User: The target is a GGDEF domain-containing protein from Thermoprotei.

Target sequence: MNTKGYGKLVEGTVIVLDLDKFKKVTKERGFNEYKPNIITGTLTHLVENFVRKWNAYVLYGLDYSRGTEEAVIIIPMIKPEEVLGDLEKIRREIEKLGATLSIGVSYGVIVNIKARNRREAYENITVKNALKALREAKRKGGNRIVIK

Starting minibinder: MSSSSKLSEEQLKIAKDAVYKRAKKASDTPEGRKFFEEFKEKGEKMTLDEIYAFYEEFKRRVQ

Co-folded model of the target and the binder:
């Protein structure tokens, strides 16, 4: 909701992405969970490129030491429809590696671009809505994008 | 300073940073450079409404 002159707030797209059933995949592939592997390393790369392309912010996740399994990404002043194609490309690249990725997306007020931990990242209502979208994606079988 | 003033300053900083980075990235074309130079000159004094108006015109003309 916008109010002219004084009440306008920064809105943007929040993306919460998470590898599906990755504990099971880690066991099946013999990955060391304390080191990057082909799947988490690839997701790190894909997220990094996406963030660079859109001048986005990573509120949480993007782990270089163990590889990325989840991330919370914020893109001020950009609507979900602008980035959906790129998110689908990320999902398909992970699928090619034998894993799947669920992605939750929301649009709303952006109040911060930094968080100290996971709890603080999810205090934002727009982030909570993206998490709800992610949970719906997982309930529907994963490997999909849901927008709320 | 009240908590609404702190939020307004943080909101303004977020918007300024986002528009600056996007205009800079587009500045390798003449139209993009025009917007980037204008934002460098005037952006610090823009209100949030002015930043949104600037960015919508930027998106329409450059992206």

All structures and binding effects here are computational predictions, with no experimental measurements behind them.

What happens when the binder takes E10H and K59R?

Reply: Binder E10 only grazes target V111, while K59 forms a salt bridge with target E82. Predicted binding is stronger with the two swaps, and this mutant becomes the baseline. H10 hydrogen-bonds to the V111 backbone and R59 keeps the bridge. The added bond may be what helps, though neither swap is tried alone.

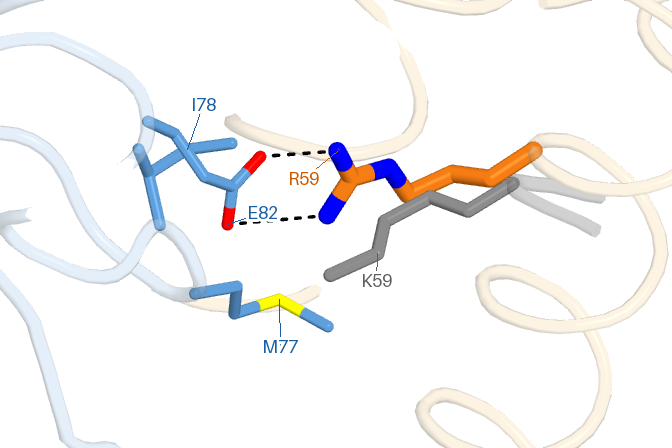
K59R beside target M77, I78 and E82, with the old side chain gray, the new one orange and target residues blue. Throughout, dashed lines are the polar contacts of just the one model drawn; the text counts only contacts that most of the models share.

User: How about I14L with A15L?

Reply: Binder I14 rests against target P76, I110 and I113, and A15 lightly brushes V10 and M77. The pair is computed to be highly unfavorable and is dropped. No reliable bound arrangement emerges. Leucine may be too large for the space at 15, or lack isoleucine's fit at 14.

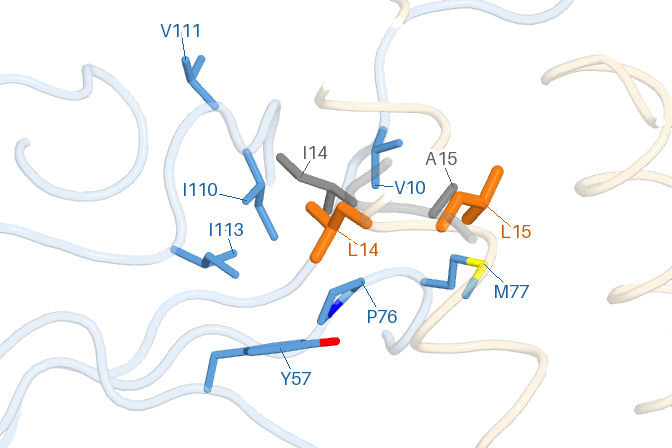
I14L and A15L among target V10, P76, M77, I110 and I113.

User: What do A18E and R22D do?

Reply: Binder A18 lies against target P76, while R22 contacts N55 and hydrogen-bonds to the P76 backbone. This mutant badly underperforms in silico, so the baseline stays. Its placement on the target is uncertain. Glutamate would bring charge against a nonpolar proline, and aspartate cannot donate arginine's hydrogen bond.

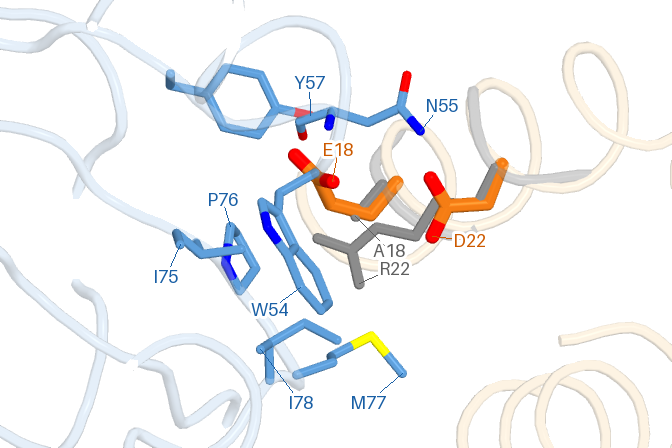
A18E and R22D overlaid on the earlier design's pose, near target N55, P76 and I78.

User: And Q11M with A15L?

Reply: Binder Q11 touches target V10 and hydrogen-bonds to the backbones of V10 and I110; A15 just reaches V10 and M77. Predicted binding is much weaker, and neither swap is kept. There is no dependable complex to inspect. Methionine cannot replace the amide's hydrogen bonds, and crowding by L15 is again a possibility.

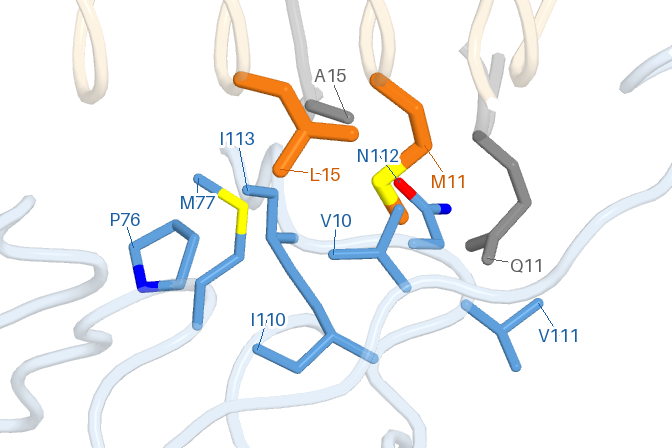
Q11M and A15L near target V10, M77 and I110.

User: What about H10W, D17Y and Y55L together?

Reply: Binder H10 hydrogen-bonds to the target V111 backbone, D17 hydrogen-bonds to Y57, and Y55 leans on M77. The combination is predicted to impair binding severely, leaving the baseline unchanged. The binder finds no convincing position. Two polar contacts and an aromatic one are disturbed at once, so the blame cannot be assigned.

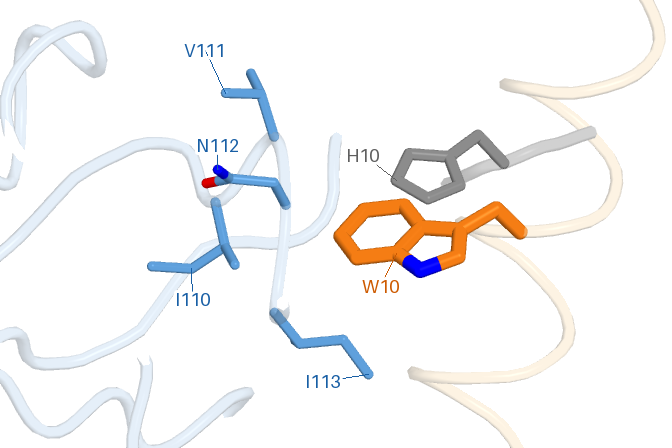
H10W beside target I110, V111, N112 and I113.

User: How do L7F and A18Y fare?

Reply: Binder L7 has no lasting target contact in the baseline, and A18 touches P76. This mutant outperforms in silico and becomes the baseline. F7 only skims target L9, but Y18 spreads across N55, I75, P76, M77 and I78 and hydrogen-bonds to the W54 backbone.

Binder H10 gains a bond to N112, and R22 trades its P76 bond for one to the K53 backbone, also meeting W54. Binder D17 loses its bond to Y57. Tyrosine probably contributes most, covering a largely nonpolar patch that alanine leaves open, although no mutant separates the swaps.

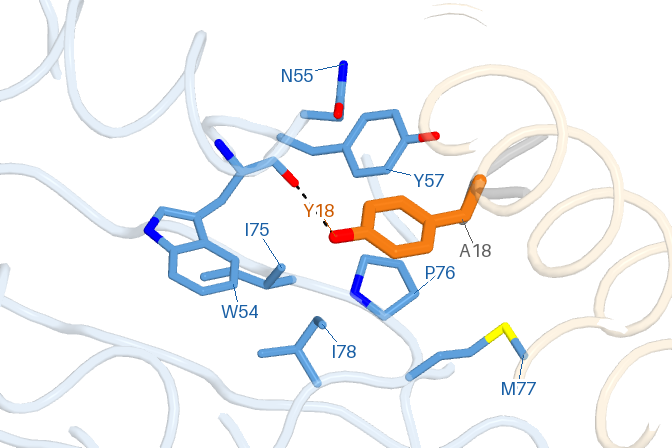
A18Y among target W54, N55, I75, P76, M77 and I78.

User: What follows from Q11S, Y18M and V19Q?

Reply: Binder Q11 bonds to the target V10 and I110 backbones, Y18 covers the patch around P76, and V19 touches M77. These swaps are predicted to diminish binding sharply and are discarded. S11 meets L9 and keeps the V10 bond but loses I110. M18 retains only N55 and P76, and Q19 makes no steady contact. Binder D49 gains a salt bridge to target K8, apparently too little to offset the lost coverage and hydrogen bonds.

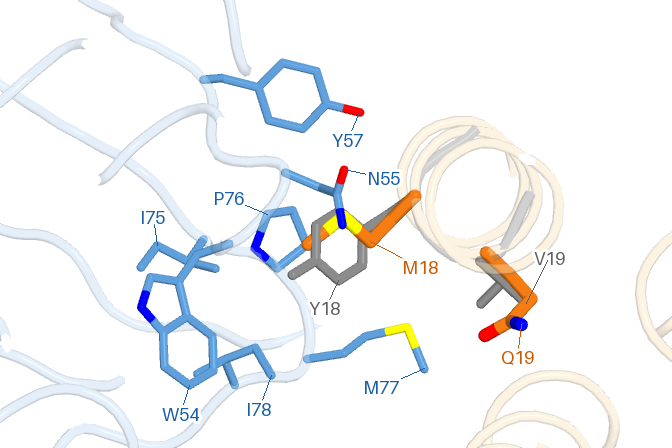
Y18M and V19Q near target W54, N55, P76 and M77.

User: What if the binder carries F7Y, V19I and D49R?

Reply: Binder F7 skims target L9, V19 touches M77, and D49 brushes Y6, G7 and K8. The baseline holds, as predicted binding is far weaker. I19 still meets M77, while Y7 and R49 have no stable contacts. Such small changes do not explain the drop, though repulsion between R49 and target K8 is conceivable.

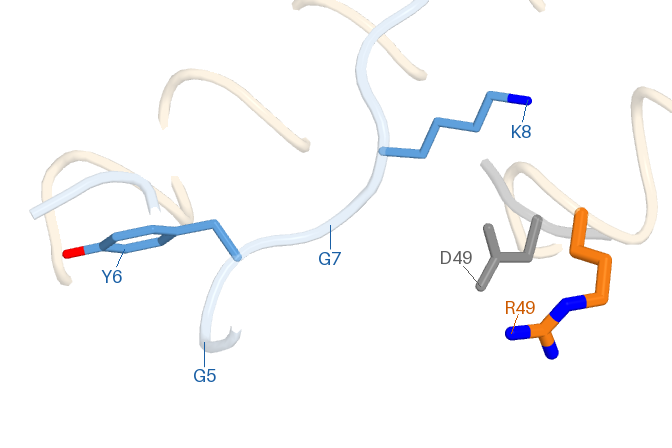
D49R beside target G5, Y6, G7 and K8.

User: How about K21S with Y52F?

Reply: Binder K21 lies against target N55. Y52 sits on K8 and M77 and hydrogen-bonds to the L9 and E11 backbones. Predicted binding is essentially unchanged, so the baseline is retained. S21 still touches N55, and F52 contacts K8, V10 and M77 without the hydrogen bonds. This suggests that the ring at 52 matters more than its hydroxyl.

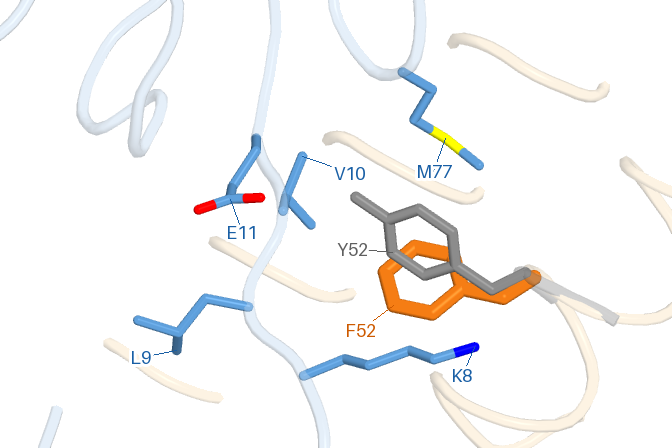
Y52F among target K8, L9, V10, E11 and M77.

User: And K25I with Y52I?

Reply: Binder K25 touches target K53 and bonds to the R52 and K53 backbones, while Y52 spans K8 to M77 and bonds to L9 and E11. The pair is computed to be strongly unfavorable and is set aside. I25 hardly reaches N55, and I52 keeps only K8. Isoleucine seems unable to cover the same surface as a ring, and it offers no side-chain hydrogen bond at either position.

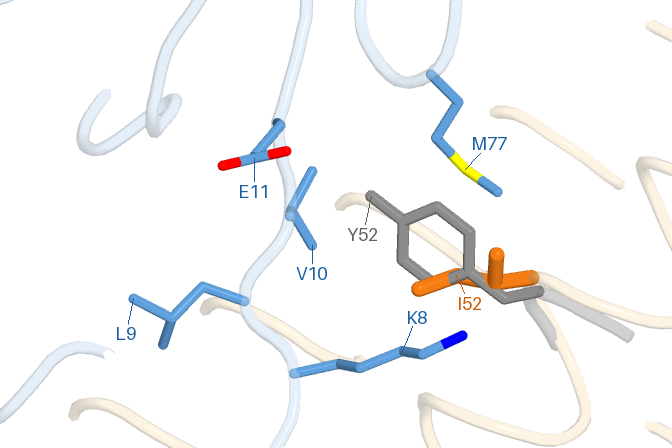
Y52I near target K8, L9, V10, E11 and M77.

User: What do I14K and Y18L give?

Reply: Binder I14 nestles against target P76 and I113; Y18 covers N55 and I75 through I78 and bonds to W54. The mutant underperforms heavily in silico and is not kept. No trustworthy binding geometry appears. Lysine would put a charge in nonpolar surroundings, while leucine lacks tyrosine's reach and hydroxyl.

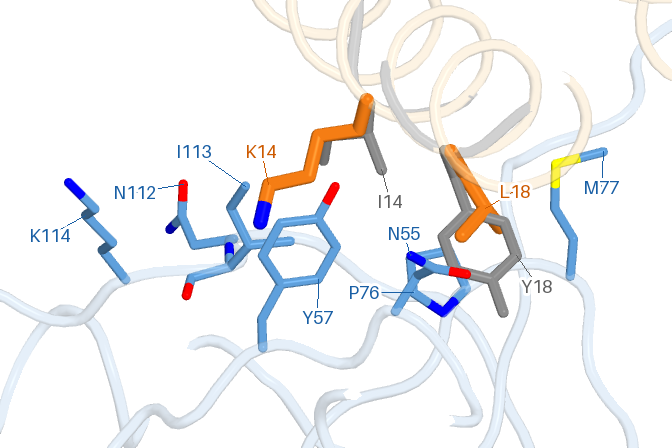
I14K and Y18L overlaid on the earlier design's pose, near target N55, P76, M77 and I113.

User: What about I14L and Y18V at those same positions?

Reply: Again, binder I14 starts on target P76 and I113, and Y18 on the neighboring patch. Predicted binding is weaker, so the baseline stands. L14 contacts V10, I110 and I113, while V18 reaches only P76 and M77. Binder R22 returns to its P76 backbone bond. Reduced coverage at 18 is the likely cost. Since L14 can fit here, A15L looks more suspect in the earlier I14L mutant, although the backgrounds differ.

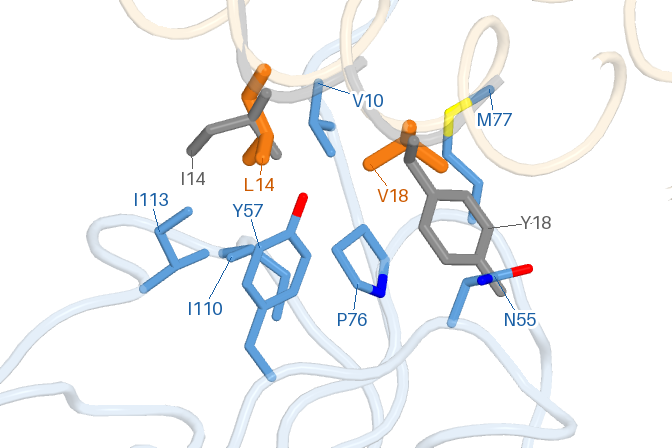
I14L and Y18V among target V10, P76, M77, I110 and I113.

User: How do I14V, A15G and L48A turn out?

Reply: Binder I14 touches target P76 and I113, A15 grazes V10 and M77, and L48 lies along K8, L9 and V10. The swaps are predicted to impair binding greatly, and none carries forward. V14 and G15 keep the same partners, but A48 holds only K8, and binder H10 loses its N112 bond. Lost nonpolar contact at 48 may be responsible, and glycine could also loosen the first helix.

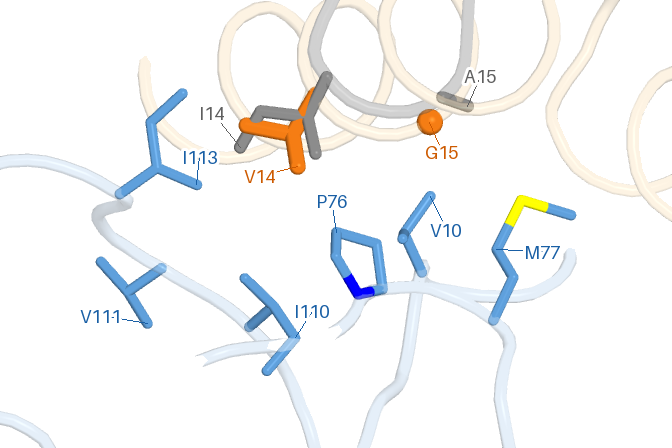
I14V and A15G near target V10, P76, M77 and I113.

User: What happens with I14Y and Y52W?

Reply: Binder I14 fits against target P76 and I113, and Y52 against K8 and M77, with bonds to L9 and E11. Predicted binding is much weaker, leaving the baseline in place. The complex cannot be modelled with confidence. Both replacements are bulkier, so either might overfill its site.

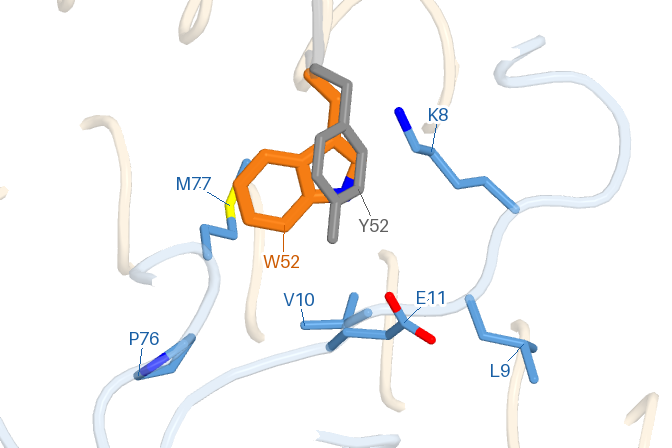
Y52W overlaid on the earlier design's pose, near target K8, L9, V10, E11 and M77.

User: And R22L with R59H?

Reply: Binder R22 lies on target W54 and N55 and hydrogen-bonds to N55 and the K53 backbone. R59 pairs with E82. This mutant is computed to be very unfavorable and is dropped. L22 keeps only nonbonded contact with N55, and H59 scarcely reaches E82. Both sites probably benefit from a long, positively charged side chain.

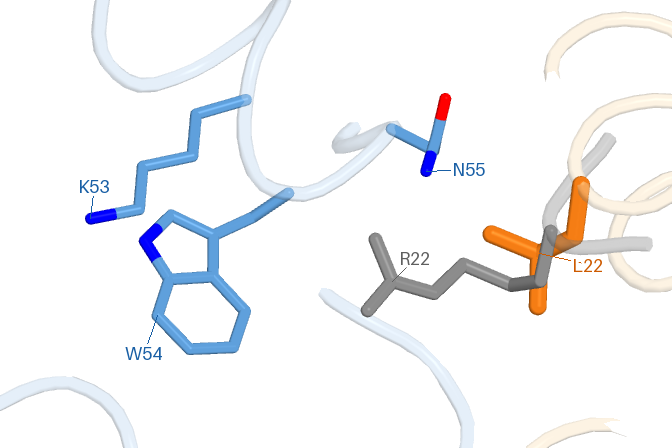
R22L beside target K53, W54 and N55.

User: What is the effect of S4L, S5E and K25T?

Reply: Binder S4 and S5 have no persistent target contacts, while K25 touches K53 and bonds to the R52 and K53 backbones. The trio is predicted to boost binding and becomes the baseline. L4 stays off the target, E5 brushes Y6, and T25 hydrogen-bonds to N55. Binder K21 gains a bond to the N55 backbone, while H10 loses its N112 bond. Threonine's short polar side chain may suit N55, but with bonds both gained and lost, the contacts do not settle the cause.

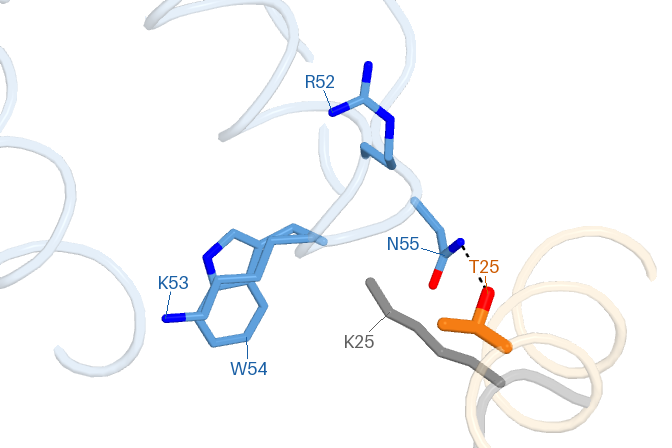
K25T beside target R52, K53, W54 and N55.

User: How about R22K, Y52E and R59G?

Reply: Binder R22 engages target K53 through N55, Y52 contacts K8, L9, E11 and M77, and R59 bridges to E82. The mutant underperforms by a wide margin in silico, so the baseline remains. No credible docked structure results. Plausibly, too much goes at once: arginine's branched hydrogen-bonding tip, an aromatic ring and the salt bridge.

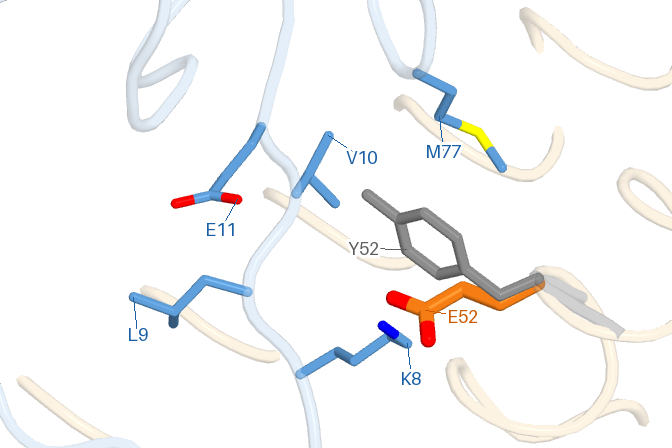
Y52E overlaid on the earlier design's pose, near target K8, L9, V10, E11 and M77.

User: What do H10Q, R22Y and R59N do?

Reply: Binder H10 bonds to the target V111 backbone, R22 to K53 and N55, and R59 pairs with E82. These swaps are predicted to diminish binding markedly and are not adopted. Q10 only grazes V111 and N112, Y22 hardly meets N55, and N59 has no lasting contact. Binder I14 shifts from P76 toward I110 and V111, and Y18 loses W54 and I75. Losing the polar anchors seems to unsettle the center of the interface too.

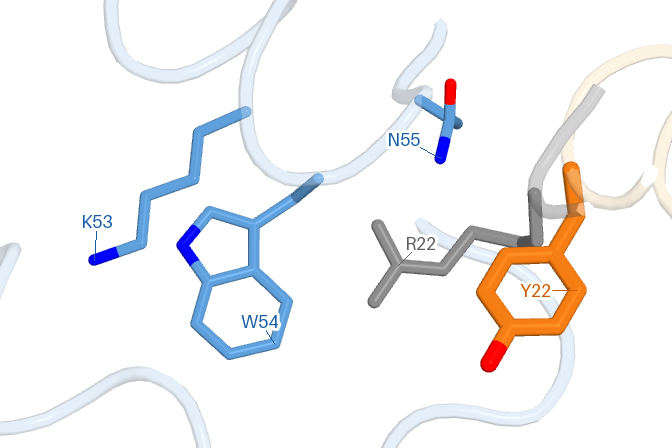
R22Y beside target K53, W54 and N55.

User: Which design comes out best?

Reply: The baseline carrying S4L, S5E, L7F, E10H, A18Y, K25T and K59R. Its predicted binding is far stronger than the starting design's, and its interface is modelled with confidence.

Its sequence is: MSSLEKFSEHQLKIAKDYVYKRAKTASDTPEGRKFFEEFKEKGEKMTLDEIYAFYEEFRRRVQ

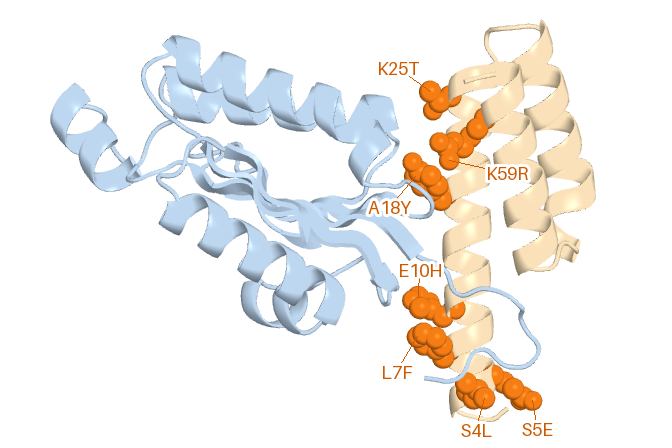
The final complex, with the target pale blue, the binder pale orange and side chains that differ from the start as orange spheres.

User: What does this target want from a binder?

Reply: The predictions favor a nonpolar center surrounded by polar anchors, though every mutant combines swaps, so individual preferences are inferred. On the first helix, tyrosine at 18 covers target I75 through I78 and bonds to the W54 backbone, flanked by isoleucine at 14 on P76 and I113 and valine at 19 on M77. On the third, leucine at 48 lies along K8 through V10, and aromatic rings at 52 and 55 meet M77. Phenylalanine appears tolerable at 52.

Around these, the favored hydrogen-bonding residues are H10 and Q11 for the target backbone at V111, V10 and I110, and R22 and T25 for the N55 region. R59 supplies a long positive partner for target E82.

The predictions argue against shrinking 18 or 48, placing charge or a large ring at 14, replacing alanine at 15 with leucine or glycine, putting isoleucine, glutamate or tryptophan at 52, and giving up the polar anchors at 11, 22 and 59.